User: The target is a tail assembly chaperone from an unclassified Amycolatopsis, possibly just one domain: MAVKTFKVAARRAGSSKKKADVPFKLTGDSTIYHINGETSGDALAVLSAEFAQAEDAKDNVKLTSAFLEMLQAMFTEDTYRALTAKIRTGKLAIDELTPVIEWAVEELSGRPTTSQSA

The starting design is a 92-residue minibinder: DDDDNDNLGLFFSDDFLILLLLLAIVLLAAAGDSDSSSRVRRLIARVRRLLDGDDDDDDDVIRDIAQAARTDPDAGFAKAFDFWRRRRRRRR

The two are predicted to dock like this:
Amino acid sequence: MAVKTFKVAARRAGSSKKKADVPFKLTGDSTIYHINGETSGDALAVLSAEFAQAEDAKDNVKLTSAFLEMLQAMFTEDTYRALTAKIRTGKLAIDELTPVIEWAVEELSGRPTTSQSA
Amino acid sequence: DDDDNDNLGLFFSDDFLILLLLLAIVLLAAAGDSDSSSRVRRLIARVRRLLDGDDDDDDDVIRDIAQAARTDPDAGFAKAFDFWRRRRRRRR
């Protein structure tokens, strides 16, 4: 039995593999959360397409799944689990993630933010 | 018998849904393939419905966001976030 192998182009300098995870905190929470530095804009685009398809179908279950997959891609595993646990137990409202999502998308898209804090 | 766990409680407010749809518009417009263009058009129409047609200029702004994203995704995001924040203030 032969398995066909295809050559895949190496993602050298363009890979997000070397980019460090980016820490952040929520007001009143001592936990340090992290954006997944390995996430690419391509991955976010695919997940955005799934979200759009779920919204077009007006399927709240699919919208929730697509949103959770987006969070799972944007954040490290530990941060994803911690944030979703807080949402699930009512300790964090989804709307409170708004500024975090805005900031994280800008960070992952490679856009320099105005955060030149000393 | 009724348990909050059966309903995850993940209902998207209109404002939050608009944010996510604008992000999808920027990301898909930046991808630039032919399938993305039809999805972007449908997303713009959906955002317009969520805005309840209060301001016809919003259609032009959302199309401008997508057009900017095709050239520069960072410009697309900046326009999307500015639009979303201004709309939240106007609605209140």

Where do they meet?

Model: On a mostly helical target surface, where hydrophobic residues such as Phe51, Phe67, Ile94 and Val105 lie alongside acidic ones such as Glu55, Glu102 and Glu106. The binder faces it with an N-terminal loop and helices 1, 2 and 4. All structures and effects on binding here are computed, with no experiment behind them.

User: Each variant alters the parent, the best binder so far. What do p.Leu10Tyr and p.Phe81Tyr do together?

Model: They are predicted to impair binding. In the parent, loop residue Leu10 rests against the target's Thr64 and Ile94, and Phe81 in helix 4 against its Glu102 and Glu106. Tyrosine adds a hydroxyl at both positions and bulk at 10, but the variant has no reliable pose to show which matters.

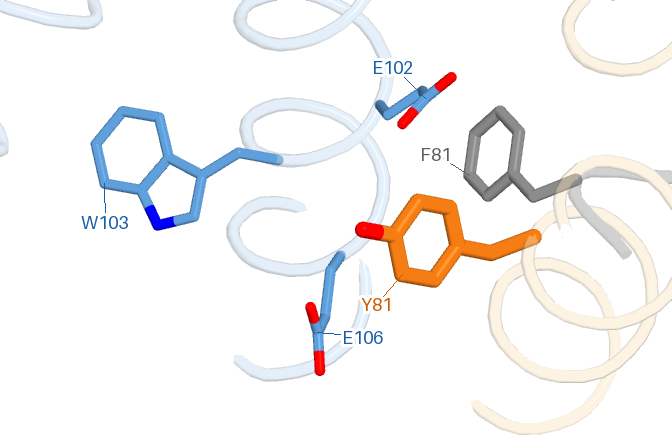
The p.Phe81Tyr substitution near target Glu102, Trp103 and Glu106, with the old side chain gray, the new one orange and target residues blue. Only one of the repeated predictions is pictured each time, with dashes for its possible hydrogen bonds; the text follows the consensus of the predictions, so the two can differ.

User: What about p.Asn5Ser, in the N-terminal loop?

Model: It is predicted to be neutral, and the parent stays. Neither small polar side chain holds a lasting contact with the target.

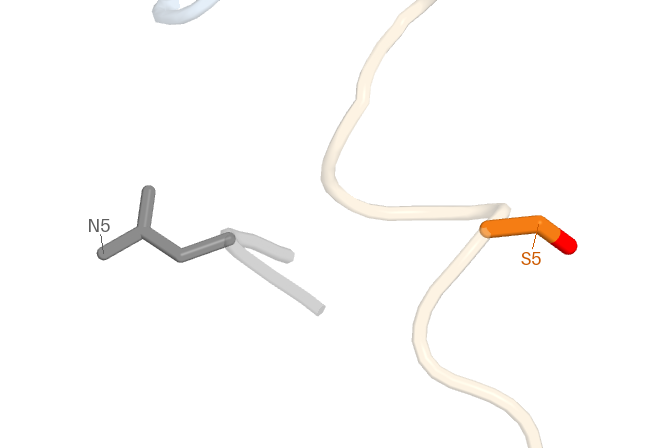
The p.Asn5Ser substitution, with the old binder laid onto the new pose and no target residue near enough to draw.

User: And p.Leu10Ala?

Model: This variant underperforms in silico. Its placement is uncertain, but a methyl group probably cannot fill the space leucine occupies against the target's Thr64 and Ile94.

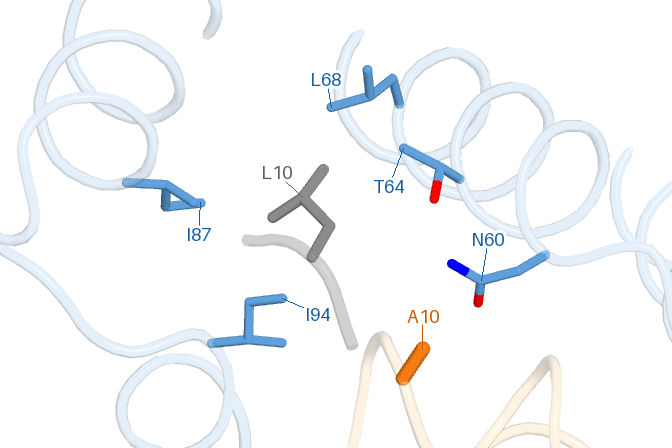
The p.Leu10Ala variant laid onto the parent's pose, near target Asn60, Thr64, Leu68, Ile87 and Ile94.

User: How do p.Leu20Ala, p.Arg46Lys and p.Asp74Phe fare together?

Model: The calculation disfavors them. The parent's Leu20, in helix 1, contacts the target's Phe51 and Phe67; Arg46, in helix 2, forms a salt bridge with its Glu55; and Asp74, in helix 4, only grazes the region around its Ser109. Shrinking a leucine against aromatic rings could be costly, but the pose is unresolved and no substitution is isolated.

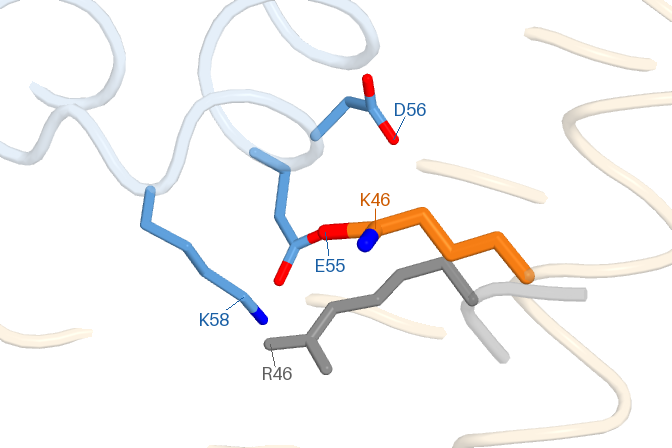
The p.Arg46Lys substitution beside target Glu55, Asp56 and Lys58.

User: What happens with p.Asn5Asp and p.Arg42Lys?

Model: The modelled interaction is about unchanged, although the pose is uncertain, and the parent stays. Its Asn5 has no stable partner, and Arg42 in helix 2 just brushes the target's Asp56. Lysine preserves that positive charge.

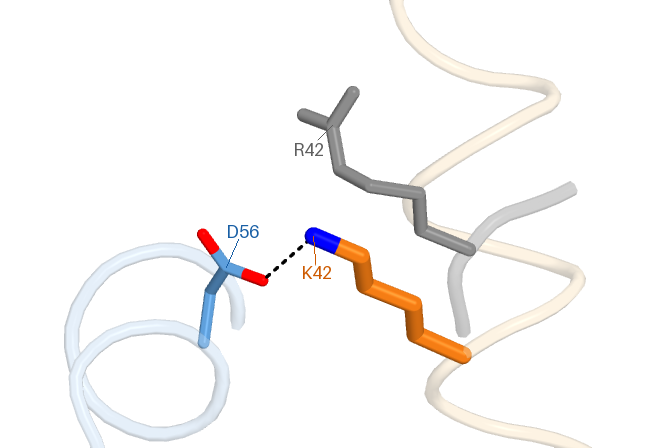
The p.Arg42Lys substitution beside target Asp56.

User: What does p.Leu27Phe do in helix 1?

Model: It is predicted to improve binding, and this variant becomes the parent. Leucine meets the target's Leu44, Ala45 and Ser48, while phenylalanine keeps Leu44 and Ala45. The gains appear elsewhere: binder Leu10 now reaches target Phe67, and its backbone hydrogen-bonds to Asn60 and Thr64. The larger ring may seat the binder a little differently, letting the loop settle.

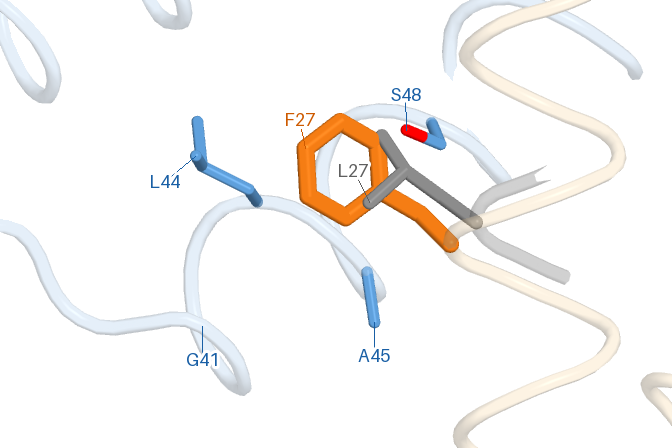
The p.Leu27Phe substitution near target Gly41, Leu44, Ala45 and Ser48.

User: And p.Phe11Tyr with p.Asp33Glu, both in loops?

Model: The pair outperforms the parent in silico, and both are carried forward. Either ring at 11 only skims the target's Ile94, and neither acid at 33 has a steady target contact. The contacts don't explain this gain.

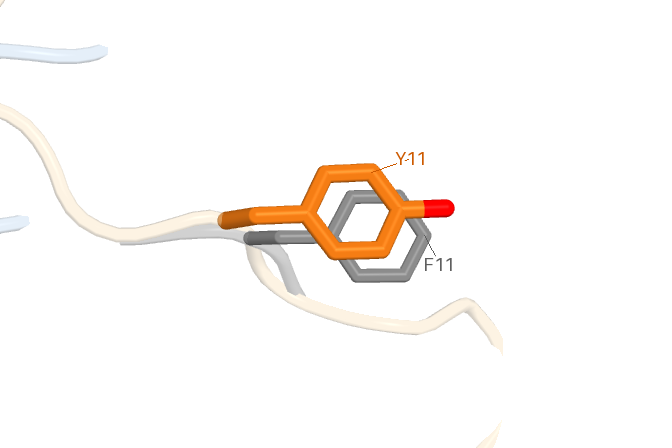
The p.Phe11Tyr substitution, with no target residue near enough to draw.

User: What about p.Phe12Asp with p.Ser13Asn?

Model: These loop substitutions are predicted to be strongly deleterious. In the parent, Phe12 nestles among the target's Leu63, Thr64, Phe67 and Ile94, and Ser13 hydrogen-bonds to its Asp95. No dependable pose emerges. A carboxylate is costly to strip of water in such a nonpolar spot, making aspartate the likelier cause, though asparagine may contribute.

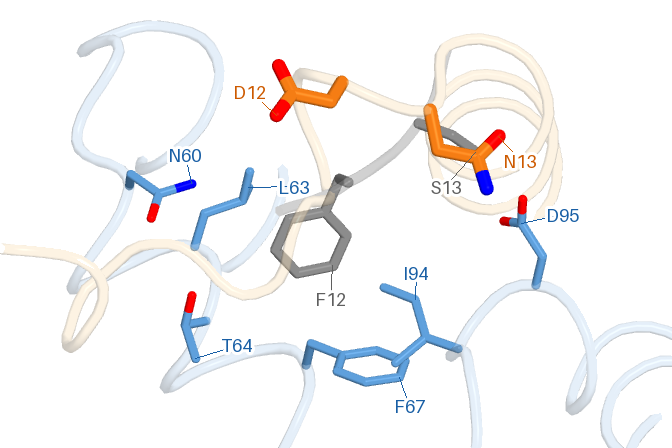
The p.Phe12Asp, p.Ser13Asn variant laid onto the parent's pose, near target Asn60, Leu63, Thr64, Phe67, Ile94 and Asp95.

User: How does p.Leu10Lys compare?

Model: The modelled interaction gets much weaker. The parent's leucine lies against the target's Thr64, Phe67, Ile87 and Ile94, with its backbone hydrogen-bonded to Asn60 and Thr64. The variant cannot be placed with confidence, but lysine would presumably bring an unpaired charge into that greasy patch.

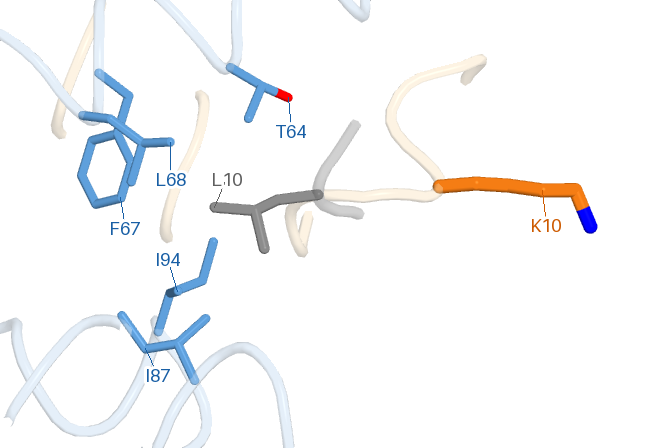
The p.Leu10Lys variant laid onto the parent's pose, near target Thr64, Phe67, Leu68, Ile87 and Ile94.

User: What does p.Phe77Ala do in helix 4?

Model: It is favored by the calculation and joins the parent. Phenylalanine presses on the target's Val105 and Ser109, which alanine hardly reaches. Meanwhile, binder Leu28 gains contact with target Ser48, and binder Asp74 with target Gly110. Removing the ring may let the neighboring surfaces fit more closely.

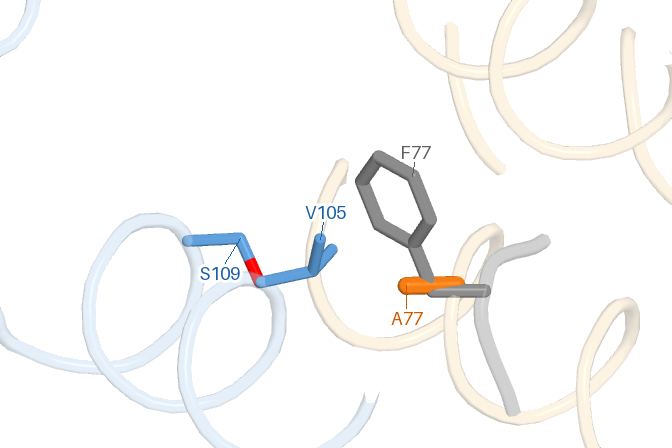
The p.Phe77Ala substitution beside target Val105 and Ser109.

User: And p.Leu10Asn with p.Leu43Phe?

Model: This variant underperforms badly in silico and adopts a different pose. Asn10 retains neither leucine's nonpolar contacts nor the backbone hydrogen bonds. In helix 2, Phe43 spreads from the target's Ala52 to Gln53 and Asp56 as well. Losing the loop's grip is a plausible cause, but the new ring could also displace the binder.

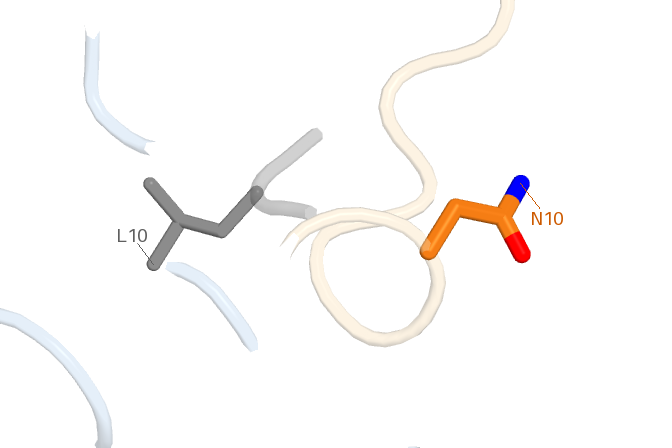
The p.Leu10Asn substitution, with the old binder laid onto the new pose and no target residue near enough to draw.

User: What about p.Phe16Val, p.Leu21Gln and p.Ala31Met, all in helix 1?

Model: Together they are predicted to impair binding severely. Phe16 contacts the target's Phe67, Ile94, Asp95 and Ile101; valine loses Phe67 and Ile101 while picking up Thr98. Gln21 barely meets the target's Phe51 and Glu55, where leucine sits snugly. Met31 engages its Asp42 and Ala45 more fully than alanine, but binder Leu28 loses Ala45 and Ser48. Thinner hydrophobic packing probably outweighs the additions.

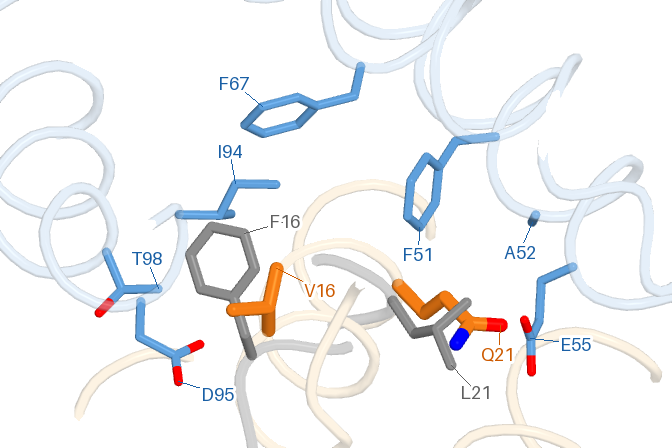
The p.Phe16Val and p.Leu21Gln substitutions near target Phe51, Ala52, Glu55, Phe67, Ile94, Asp95 and Thr98.

User: How do p.Asp4Lys and p.Leu10Glu fare?

Model: The calculation strongly disfavors them. Loop position 4 has no steady partner with either charge. Glu10 gives up leucine's contacts with the target's Thr64, Phe67 and Ile94, plus the backbone hydrogen bonds, while binder Tyr11 moves against Ile94. Glutamate probably prefers water to that patch, though it is not tested alone.

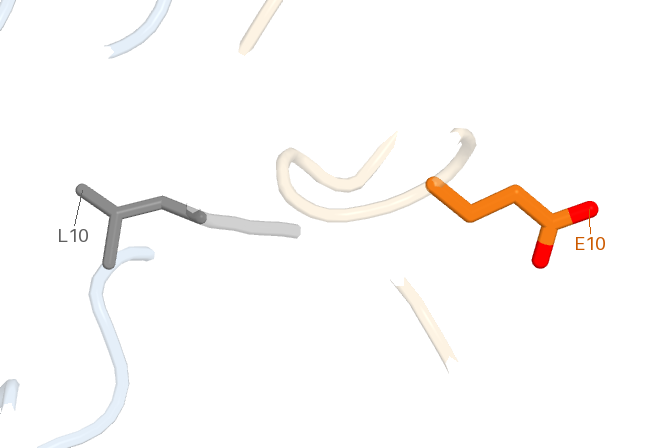
The p.Leu10Glu substitution, with the old binder laid onto the new pose and no target residue near enough to draw.

User: And p.Phe16Ile?

Model: It is predicted to be highly deleterious. Isoleucine keeps the target's Ile94 but loses Phe67, Asp95 and Ile101. Being hydrophobic seems insufficient here: a short, branched side chain lacks the ring's reach and flat face.

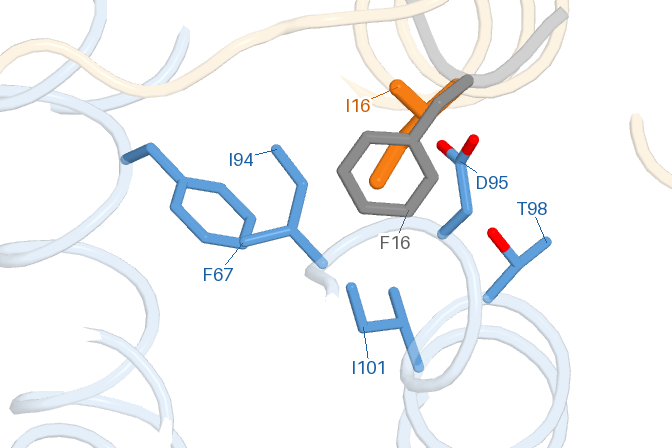
The p.Phe16Ile substitution near target Phe67, Ile94, Asp95, Thr98 and Ile101.

User: What happens with p.Ser13His, p.Leu17Met and p.Phe81Met?

Model: The combination is predicted to be neutral, so the parent stays. His13 preserves the hydrogen bond to the target's Asp95 and also leans on it. Met17, in helix 1, adds target Leu63 to Phe51 and Glu55, while Met81 keeps Glu102 but loses Val105 and Glu106. Binder Arg85 and Arg88 gain salt bridges to target Glu106 and Glu102, respectively, and binder Leu21 and Phe27 lose some packing. Gains and losses may cancel.

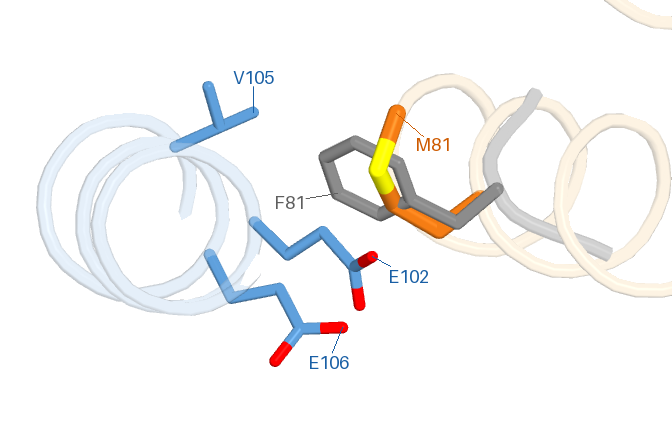
The p.Phe81Met substitution beside target Glu102, Val105 and Glu106.

User: What about p.Phe16Ile with p.Ala31Gly and p.Ala77Ser?

Model: The modelled interaction becomes far weaker. Here Ile16 touches the target's Phe67, Ile94 and Thr98 but still misses Ile101. Gly31 and Ser77 lose the alanines' faint contacts, and binder Arg42 loses its salt bridge to target Asp56. Since p.Phe16Ile alone causes a large predicted drop, it could account for this one, leaving the other effects unknown.

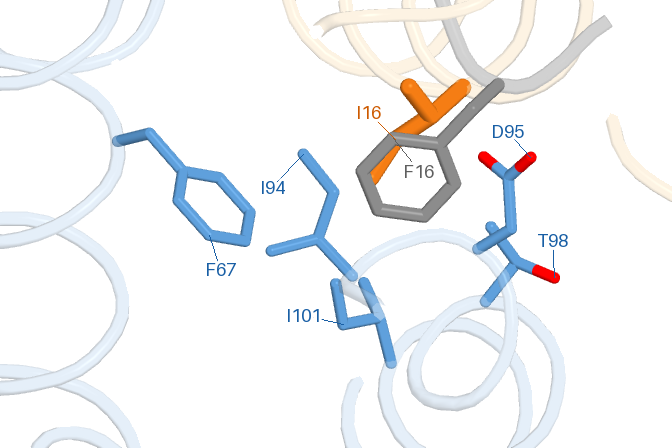
The p.Phe16Ile substitution in this combination, near target Phe67, Ile94, Asp95, Thr98 and Ile101.

User: And p.Leu8Ala, p.Asp74Arg and p.Ala78Arg?

Model: They are predicted to be beneficial, and all are carried forward. In helix 4, Arg78 lies against the target's Glu106 and forms a salt bridge with it, where alanine has no steady contact. Arg74 keeps target Ser109 but loses Gly110, and Ala8 gives up the loop's glancing contacts with target Thr64 and Arg88. More positive charge near an acidic stretch is a reasonable explanation, though no single substitution can be credited.

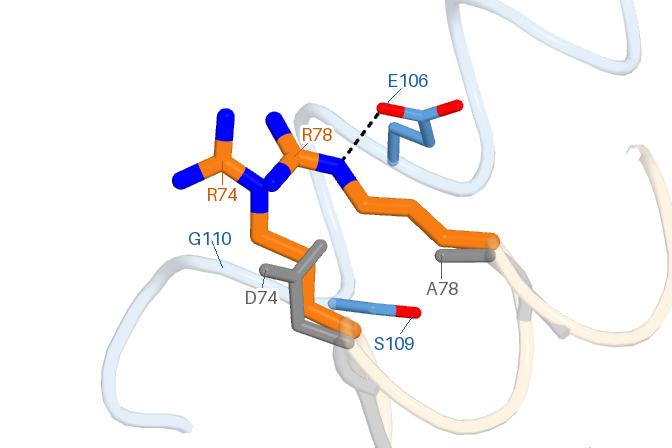
The p.Asp74Arg and p.Ala78Arg substitutions near target Glu106, Ser109 and Gly110.

User: What does p.Phe16Lys do?

Model: It underperforms the parent by a wide margin in silico. Lysine keeps the target's Ile94 and gains a salt bridge with Asp95, but abandons Phe67 and Ile101. Binder Arg46 also loses its salt bridge with target Glu55. The new charge pair apparently cannot replace the ring's packing.

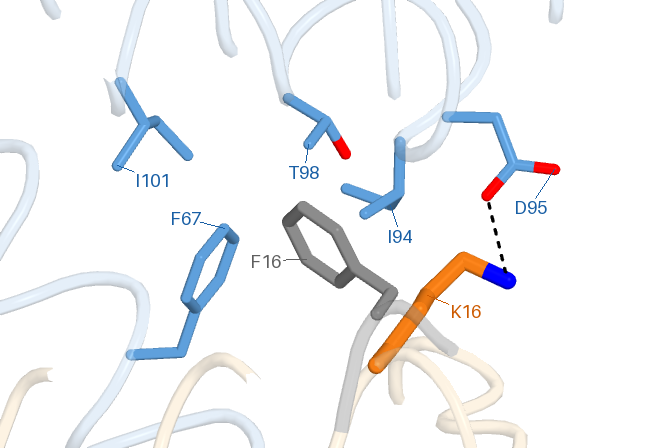
The p.Phe16Lys substitution near target Phe67, Ile94, Asp95, Thr98 and Ile101.

User: Which design comes out best overall?

Model: The one carrying p.Leu8Ala, p.Phe11Tyr, p.Leu27Phe, p.Asp33Glu, p.Asp74Arg, p.Phe77Ala and p.Ala78Arg. It far outperforms the starting design in silico, with a confidently modelled interface.

Its sequence is: DDDDNDNAGLYFSDDFLILLLLLAIVFLAAAGESDSSSRVRRLIARVRRLLDGDDDDDDDVIRDIAQAARTDPRAGARKAFDFWRRRRRRRR

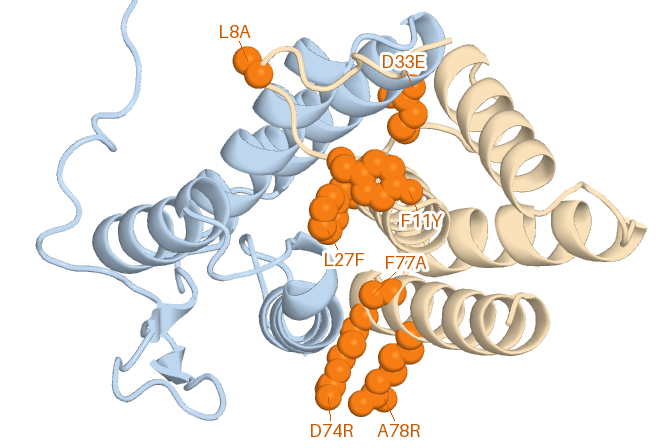
The final complex, with the target pale blue, the binder pale orange and side chains that differ from the start as orange spheres.

User: So what does this target want from a binder?

Model: The predictions favor hydrophobic side chains of the right shape around the target's Phe67 and Ile94: leucine at binder position 10, with its backbone hydrogen-bonded to target Asn60 and Thr64, and phenylalanine at 12 and 16. The evidence is clearest at 10 and 16, where substitutions are tested alone.

Along helix 1, the best design keeps Leu17, Leu20 and Leu21 against target Phe51, and the calculation prefers phenylalanine at 27, beside target Leu44. At 77, facing target Val105 and Ser109, it prefers alanine to a bulky ring. Around this core, binder Arg42, Arg46, Arg78 and Arg85 pair with target Asp56, Glu55, Glu106 and Glu102, respectively, although their individual contributions are untested.

The predictions argue against shrinking position 10 or making it polar, against putting an acid at 12, and against trading the ring at 16 for a branched or charged side chain, even one that gains a salt bridge.